Substitutions in an antibody Fv against Desulfomicrobium ParE

The target was the plasmid stabilization system protein ParE from Desulfomicrobium, or possibly one domain of it: MLSIKWTPPARQDILEAAKHALEEDPAKAAKLAATIFKAVEQLALFPGSAPPGRIEGTRQLNLPKLPFVIVYKIGFTELHILRILHNSRHPGHQNVP

The starting design was an antibody Fv with these heavy and light variable domains: VH: EVQLVESGGGLVQPGGSLRLSCVASGFTFSDYGMNWVRQAPGKGLEWLSYISSSGSNTYYADSVKGRFTISRDNAKNSMYLQMNSLRAEDTAVYYCVRLGLTSDPDFPLHLFDSWGQGTLVTVSS VL: DIVMTQSPLSLPVTPGEPASISCRSSQSPPEDEYIYPDWYLQKPGQSPQLLIYLNSYRASGVPDRFSGSGSGTDFTLKISRVEAEDVGVYYCMQFFYGLTFGQGTRLEIK

Predicted starting complex, target first:
């Protein structure tokens, strides 16, 4: 099982998603957090389970019930979470370099 | 350092009204949703109300819906609870509680991560 | 709304021994959704403090003798070795379907 490392951009992505969810409904913020952390834990156990991303060496996991994509990279001993992107009103958000 | 200071508690007769205040410091108040939670003497915790960071969305427990009104003034770093039609069962310590966004770099969202010291409301004839 | 039911309500423990507190939700979540409770400790004369969030993550500064586990409707807080400073009332809480606390479990040293 790989150790999980959150990059600064990924941490900022979560903060922005959580703030948006909290403006609507605190239960949405709680469900968002639970879903993202659960998915990342599963990726630490099965790092190759998501398809390759557009940039060599990255992978992308689409979350089944949320409009978010986890962009990550498999290191030697670590799983690097690079971005948490919203499928939102900005069609380019899913195209991480 | 995060600080939440409640005030406005006191003795009030049944049917009366009271307004609680919570003054926040040590963080950007306008970035956080806020809550009121109460604890009757010798009893457990009861969540009462939530207000979003902008103040645009509010939620209430059924026990206080229609009687209590939560509000905030972000320019004054303050949150309020207007309590009307008070009953003996509203006797409790009332806590101001910050919701959700923590300075913890490993998890940016914690429920109820900072609590005030509370203000006592006693509703008695 | 979901009722969170704790057991036991009173828990006398010998120092150095383990302790276990149960929290059960009154409803199962919809398919593909989950309830992950938070746990709070209220020490005598103090405001509550967060111990465990999302069922199993320790809050900053919480000793590793505290752990949370469970799934579905049944959740458990464990203390591997109880110390004198662990005395207080423990609450589970859920934020997914309304906001509700358990009744509390009073942990005491016997």
């Amino acid at each position: 099982m790989l150790s999980i490392k959150w990059t600064p951009p990924a941490r900022q992505d979560i903060l922005e998603a959580a703030k948006h969810a909290l403006e609507e409904d605190p239960a949405k913020a709680a469900k968002l957090a639970a879903t993202i952390f659960k998915a990342v834990e599963q990726l630490a156990l099965f790092p190759g389970s998501a398809p390759p991303g557009r940039i060599e060496g990255t992978r992308q996991l689409n979350l089944p019930k949320l409009p978010f994509v986890i962009v990550y990279k498999i290191g030697f001993t670590e799983l690097h979470i690079l971005r948490i992107l919203h499928n939102s009103r900005h069609p380019g958000h899913q195209n991480v370099p | 350092e995060v600080q939440l200071v409640e005030s406005g508690g006191g003795l009030v007769q049944p049917g009366g009204s009271l307004r609680l205040s919570c003054v926040a410091s040590g963080f950007t108040f306008s970035d956080y949703g806020m809550n009121w939670v109460r604890q009757a003497p010798g009893k457990g915790l009861e969540w009462l109300s939530y207000i979003s960071s902008s103040g645009s969305n509010t939620y209430y427990a059924d026990s206080v819906k229609g009687r209590f009104t939560i509000s905030r003034d972000n320019a004054k770093n303050s949150m309020y609870l207007q309590m009307n039609s008070l009953r003996a069962e509203d006797t409790a310590v009332y806590y101001c509680v910050r919701l959700g966004l923590t300075s913890d770099p490993d998890f940016p969202l914690h429920l109820f991560d900072s609590w005030g010291q509370g203000t006592l409301v006693t509703v008695s004839s | 709304d979901i009722v969170m039911t704790q057991s036991p309500l009173s828990l006398p423990v010998t120092p150095g021994e383990p302790a276990s507190i149960s929290c059960r939700s009154s409803q199962s979540p919809p398919e593909d959704e989950y309830i992950y409770p938070d746990w709070y400790l209220q020490k005598p004369g103090q405001s509550p403090q967060l111990l465990i969030y999302l069922n199993s993550y320790r809050a900053s500064g919480v000793p590793d003798r505290f752990s949370g586990s469970g799934s579905g409707t049944d959740f458990t807080l464990k203390i591997s070795r109880v110390e004198a400073e662990d005395v207080g009332v423990y609450y589970c809480m859920q934020f997914f379907y309304g906001l509700t606390f358990g009744q509390g479990t009073r942990l005491e040293i016997k």

The model could not place this Fv on the target with confidence, so there was no reliable interface to begin from. All structures here, and all judgments of whether binding rose, fell or held, were computed and not measured. Residues are numbered sequentially along each chain, not by an antibody scheme. Each step was compared with the parent sequence, meaning the best design up to that point.

Step 1. Heavy S54D/light Y57K was predicted to be deleterious. The pair put a negative charge in CDR-H2 and replaced an aromatic ring in CDR-L2 with a positive charge. Neither the parent sequence nor the variant had a dependable pose, so contacts could not explain the result or divide it between the substitutions. Both were discarded.

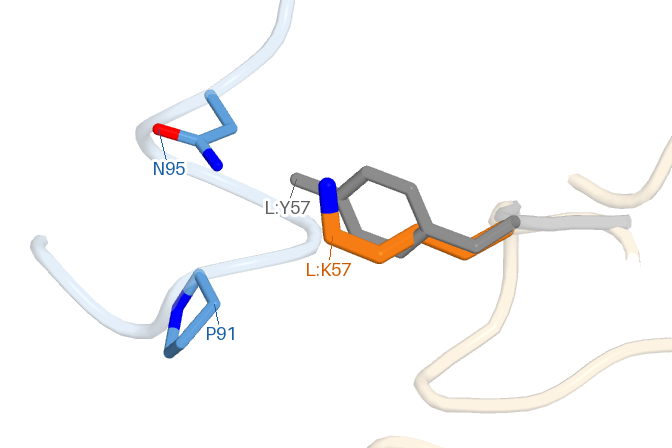
Light Y57K near target P91 and N95, with the old binder laid onto the new pose; in all close-ups the old side chain is gray, the new one orange and target residues blue. Here and below, any dashes link polar atoms that lie close in one sampled model; the text counts only contacts that most of the models share.

Step 2. Heavy S52K/N57Y was less likely to bind, by the model. Small polar residues of CDR-H2 gave way to a long cation and a bulky ring. The placement of the Fv remained uncertain, leaving no structural explanation, and the starting design remained the parent sequence.

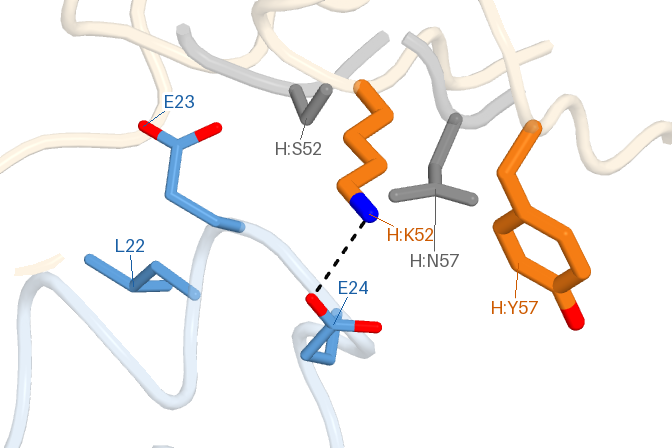
Heavy S52K/N57Y with target L22, E23 and E24.

Step 3. With heavy Y50W/L109W, predicted affinity was higher. The Fv now took up a defined position. Heavy W50 in CDR-H2 lay against target E23 and P26, around the turn between two helices, while heavy W109 in CDR-H3 covered target A33 and A34. Proline rings and alanine-rich helix faces offer shallow nonpolar surfaces, which a broad indole plausibly covers well. The step did not separate the two contributions, and both tryptophans were carried forward.

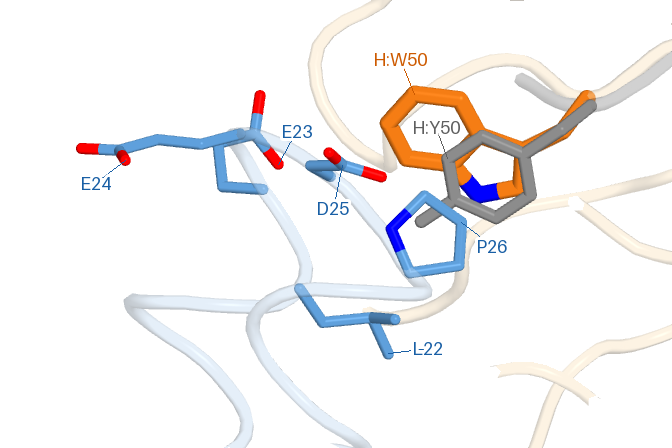
Heavy Y50W with target L22, E23, E24, D25 and P26.

Step 4. Light E33W had a strongly negative predicted effect. In the parent sequence, this CDR-L1 glutamate formed a salt bridge with target K31. Tryptophan could not supply the charge, and the variant no longer settled into a reliable pose. The ion pair may have been helping to hold the Fv in place, and the glutamate stayed.

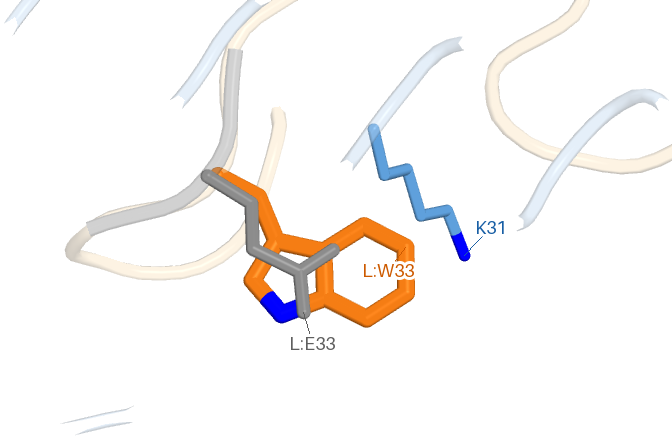
Light E33W with target K31, the variant laid onto the earlier design's pose.

Step 5. Light E33F was also expected to hurt badly. The smaller ring likewise gave up the salt bridge to target K31 and left the pose uncertain. Two aromatics with the same result suggested that this parent sequence depended on the charge, although neither ruled out a problem with bulk. The substitution was dropped.

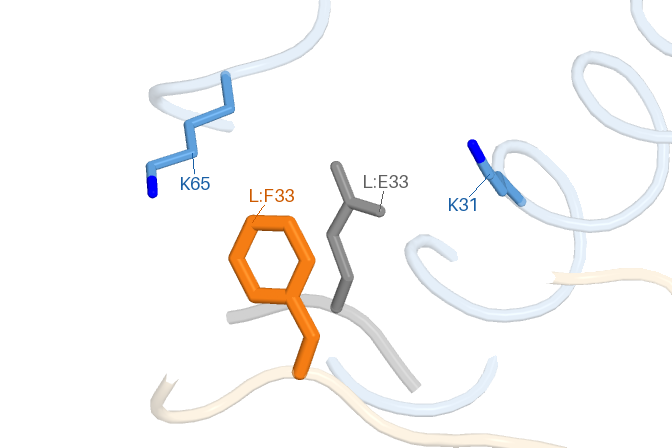
Light E33F with target K31 and K65, the variant laid onto the earlier design's pose.

Step 6. Light Y57T made the Fv much more likely to bind, by the model. The CDR-L2 tyrosine had rested on target F37, which threonine only grazed. Elsewhere, heavy N57 came against target E24 and heavy W50 left target E23, while the backbone hydrogen bond to target R11 passed from heavy P105 to heavy D106. The reduced local contact did not explain the gain, though removing the ring may have let the heavy loops seat better. This variant became the parent sequence.

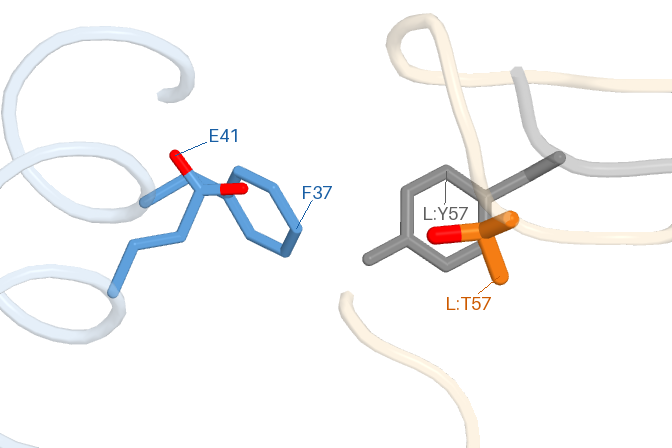
Light Y57T with target F37 and E41.

Step 7. Light Y36T was predicted to be highly deleterious. This CDR-L1 tyrosine lay along the target helix at A34 and K38, and with threonine the model lost confidence in the whole pose. A ring can span an alanine and the aliphatic stem of a lysine a turn away, a reach that threonine probably lacked. The same exchange thus had opposite predicted effects at two light-chain sites, and light Y36 was retained.

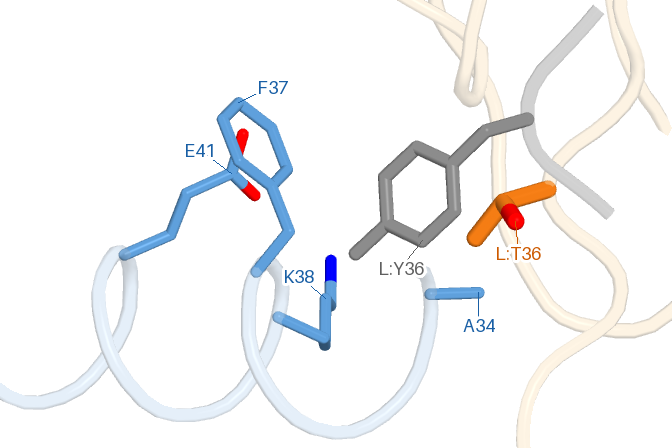
Light Y36T with target A34, F37, K38 and E41.

Step 8. Predicted affinity was lower with heavy W50N. The indole had covered target E24 and P26, whereas asparagine kept only a glancing contact with P26. Although this turn is acidic, the position seemed to need a broad surface against the proline more than a small hydrogen-bonding group. The tryptophan stayed.

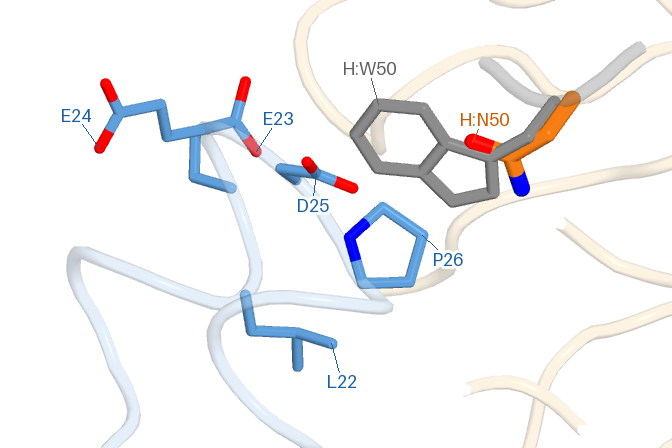
Heavy W50N with target L22, E23, E24, D25 and P26.

Step 9. Heavy W109Q was expected to hurt considerably. Tryptophan had stretched across target A30, A33 and A34, but glutamine scarcely reached A33. Alanine side chains offer an amide no hydrogen-bonding partner, so the lost nonpolar contact probably went uncompensated. Together with step 8, this indicated that each tryptophan from step 3 mattered, and the parent sequence was unchanged.

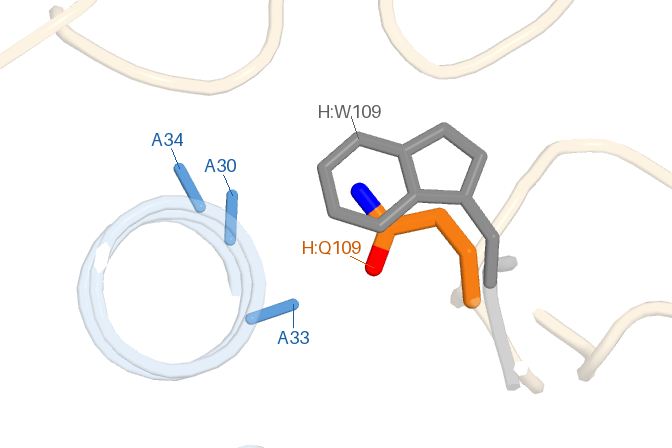
Heavy W109Q with target A30, A33 and A34.

Step 10. Heavy Y59R was predicted to be beneficial. The CDR-H2 tyrosine had made no consistent contact with the target. Arginine reached the acidic turn, lying against target D25, forming a salt bridge with it and donating a hydrogen bond to the backbone of target E24. Its length and charge appeared well matched to that site. Farther away, heavy T102 and the backbone of heavy S103 gained hydrogen bonds to target R11, and light Y36 met target E41. The arginine was carried forward.

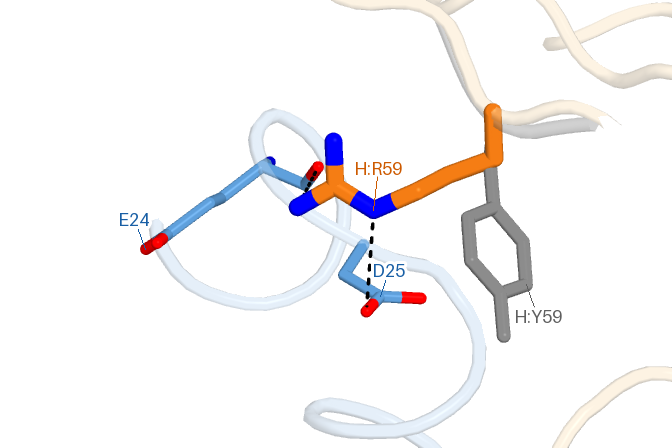
Heavy Y59R with target E24 and D25.

Step 11. Light E33W, applied to the new parent sequence, was predicted to be neutral. Here the glutamate only brushed target K31, without the earlier salt bridge, and tryptophan lay against that lysine. The contrast with step 4 suggested that the cost of a substitution depended on what the original residue was doing in the current complex. With no gain, the glutamate was kept.

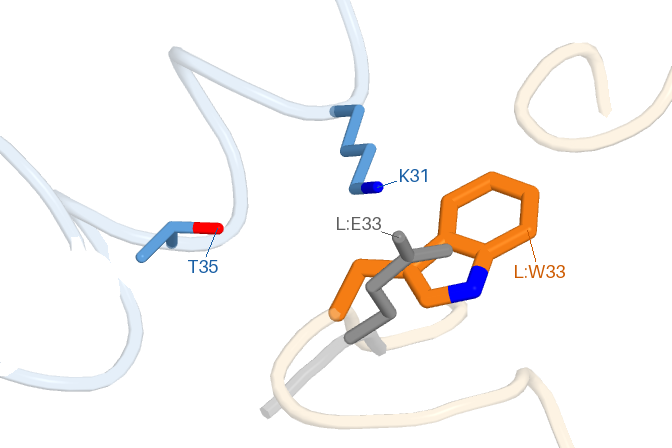
Light E33W with target K31 and T35.

Step 12. With heavy W50V/R59H, predicted affinity was much lower. Heavy W50 had spanned target E23 through P26, and valine touched only P26. Histidine, shorter than arginine and mostly uncharged, held no lasting contact, so the bonds to target E24 and D25 disappeared. The Fv shifted: heavy S52 met target P26 and the backbone of heavy S54 bonded to target E23. Heavy T102 and S103 lost their hydrogen bonds to target R11, while the backbone of heavy P105 gained one. A weaker hold on the turn seemed to disturb CDR-H3 as well, but neither substitution could be blamed alone. Both were discarded.

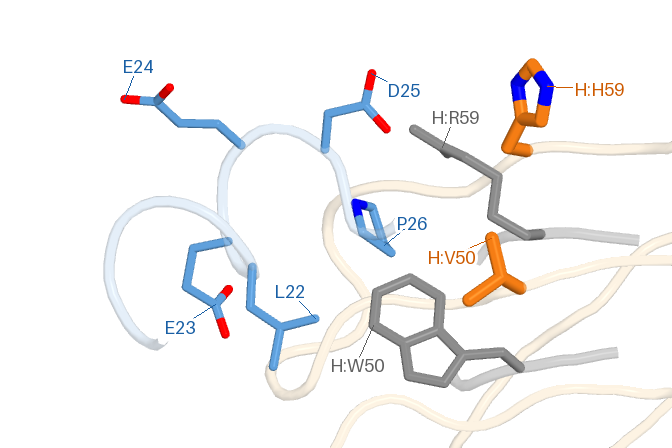
Heavy W50V/R59H with target L22, E23, E24, D25 and P26.

Step 13. Heavy S54Q left predicted affinity about the same. Serine had hydrogen-bonded to target E23 through its hydroxyl. Glutamine bonded to the same residue through its backbone and laid its side chain against it. One way of engaging the glutamate apparently stood in for another, and the serine remained.

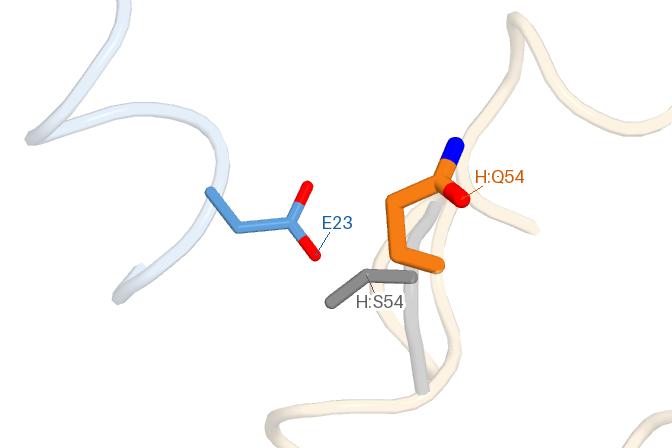
Heavy S54Q with target E23.

Step 14. Heavy F107Y was far less likely to bind, by the model. This CDR-H3 phenylalanine sat in a hydrophobic pocket formed by target W6, I14, A33 and F37, while tyrosine kept only marginal contact with F37. The added hydroxyl probably found neither room nor a polar partner there. CDR-H2 changed too: heavy S56 lost its bond to target E23, and heavy N57 and R59 lost contacts with target E24. New backbone bonds from heavy S53 and S54 to target E23, and contact between heavy L99 and target L22, evidently did not compensate. Phenylalanine was retained.

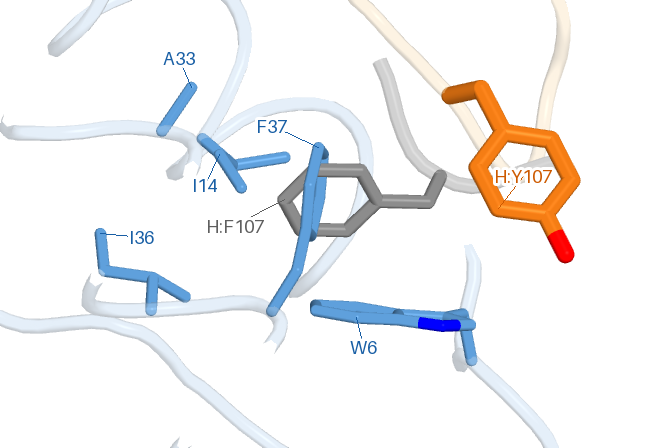
Heavy F107Y with target W6, I14, A33, I36 and F37.

Step 15. The predicted effect of light F96I was positive. In CDR-L3, phenylalanine had touched target A30, K31 and A34, and its backbone had hydrogen-bonded to K31. Isoleucine kept the nonpolar contact with A30 and K31 but gave up the rest, so the contacts did not account for the gain. A more compact side chain may have fitted better beside heavy W109, which covered the same alanines. Isoleucine entered the parent sequence.

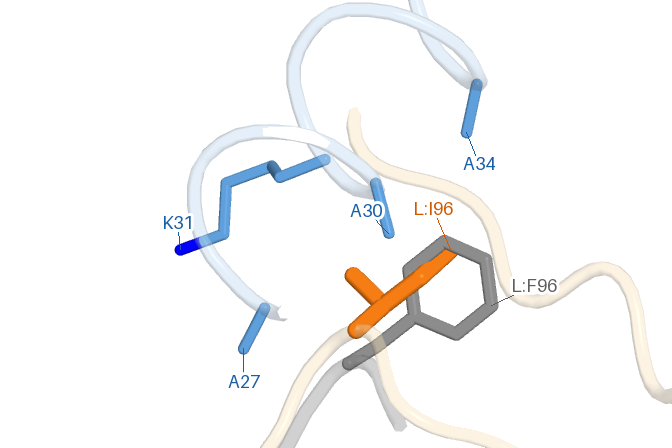
Light F96I with target A27, A30, K31 and A34.

Step 16. Light Y97E was expected neither to help nor to hurt. The CDR-L3 tyrosine had leaned on target K31, and glutamate formed a salt bridge with it instead. The backbone of light D32 also gained a hydrogen bond to target T35, and light Y34 came against that threonine. An exposed ion pair competes with water, so it may have been worth no more than the ring contact it replaced. The tyrosine stayed.

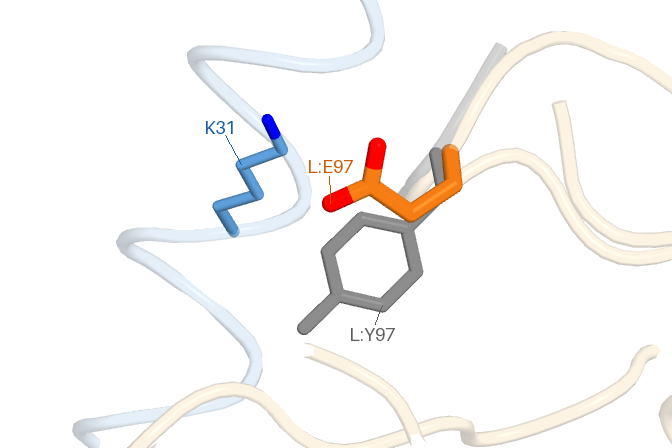
Light Y97E with target K31.

The best design overall came from step 15 and carried heavy Y50W/Y59R/L109W and light Y57T/F96I. It had a confidently modelled interface and was predicted to be much more likely to bind than the starting design: VH: EVQLVESGGGLVQPGGSLRLSCVASGFTFSDYGMNWVRQAPGKGLEWLSWISSSGSNTRYADSVKGRFTISRDNAKNSMYLQMNSLRAEDTAVYYCVRLGLTSDPDFPWHLFDSWGQGTLVTVSS VL: DIVMTQSPLSLPVTPGEPASISCRSSQSPPEDEYIYPDWYLQKPGQSPQLLIYLNSTRASGVPDRFSGSGSGTDFTLKISRVEAEDVGVYYCMQFIYGLTFGQGTRLEIK

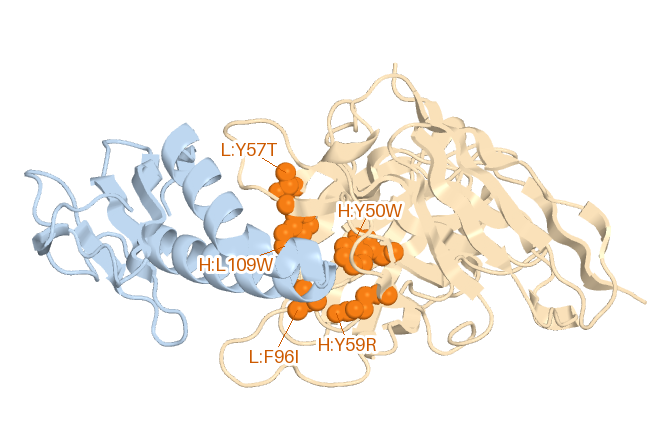
The whole final complex, with the target pale blue, the binder pale orange and the side chains that differ from the start as orange spheres.

Overall, the predictions favored nonpolar coverage of the target's helical face, with polar contacts around it. At the center they called for phenylalanine at heavy 107, in the pocket of target W6, I14, A33 and F37, and tryptophan at heavy 109, over target A30, A33 and A34. Tyrosine at light 36 extended the coverage to target K38 and hydrogen-bonded to target E41. At the turn from target E23 to P26, they favored a broad ring at heavy 50 and a long cation at heavy 59, with heavy S52, S54, S56 and N57 bonding to target E23. Heavy T102, S103, D104 and D106 held target R11 through hydrogen bonds and a salt bridge, and light D32 paired with target K65, though none of these binder residues was varied.

At the margins, the model preferred threonine at light 57 and isoleucine at light 96 to the original aromatics. It tolerated the alternatives tried at heavy 54 and light 97 in the developed interface, and tryptophan at light 33 only when the glutamate there was not forming a salt bridge. The predictions argued against adding a hydroxyl at heavy 107, against smaller polar residues at heavy 50, heavy 109 or light 36, and against shortening heavy 50 and 59 together.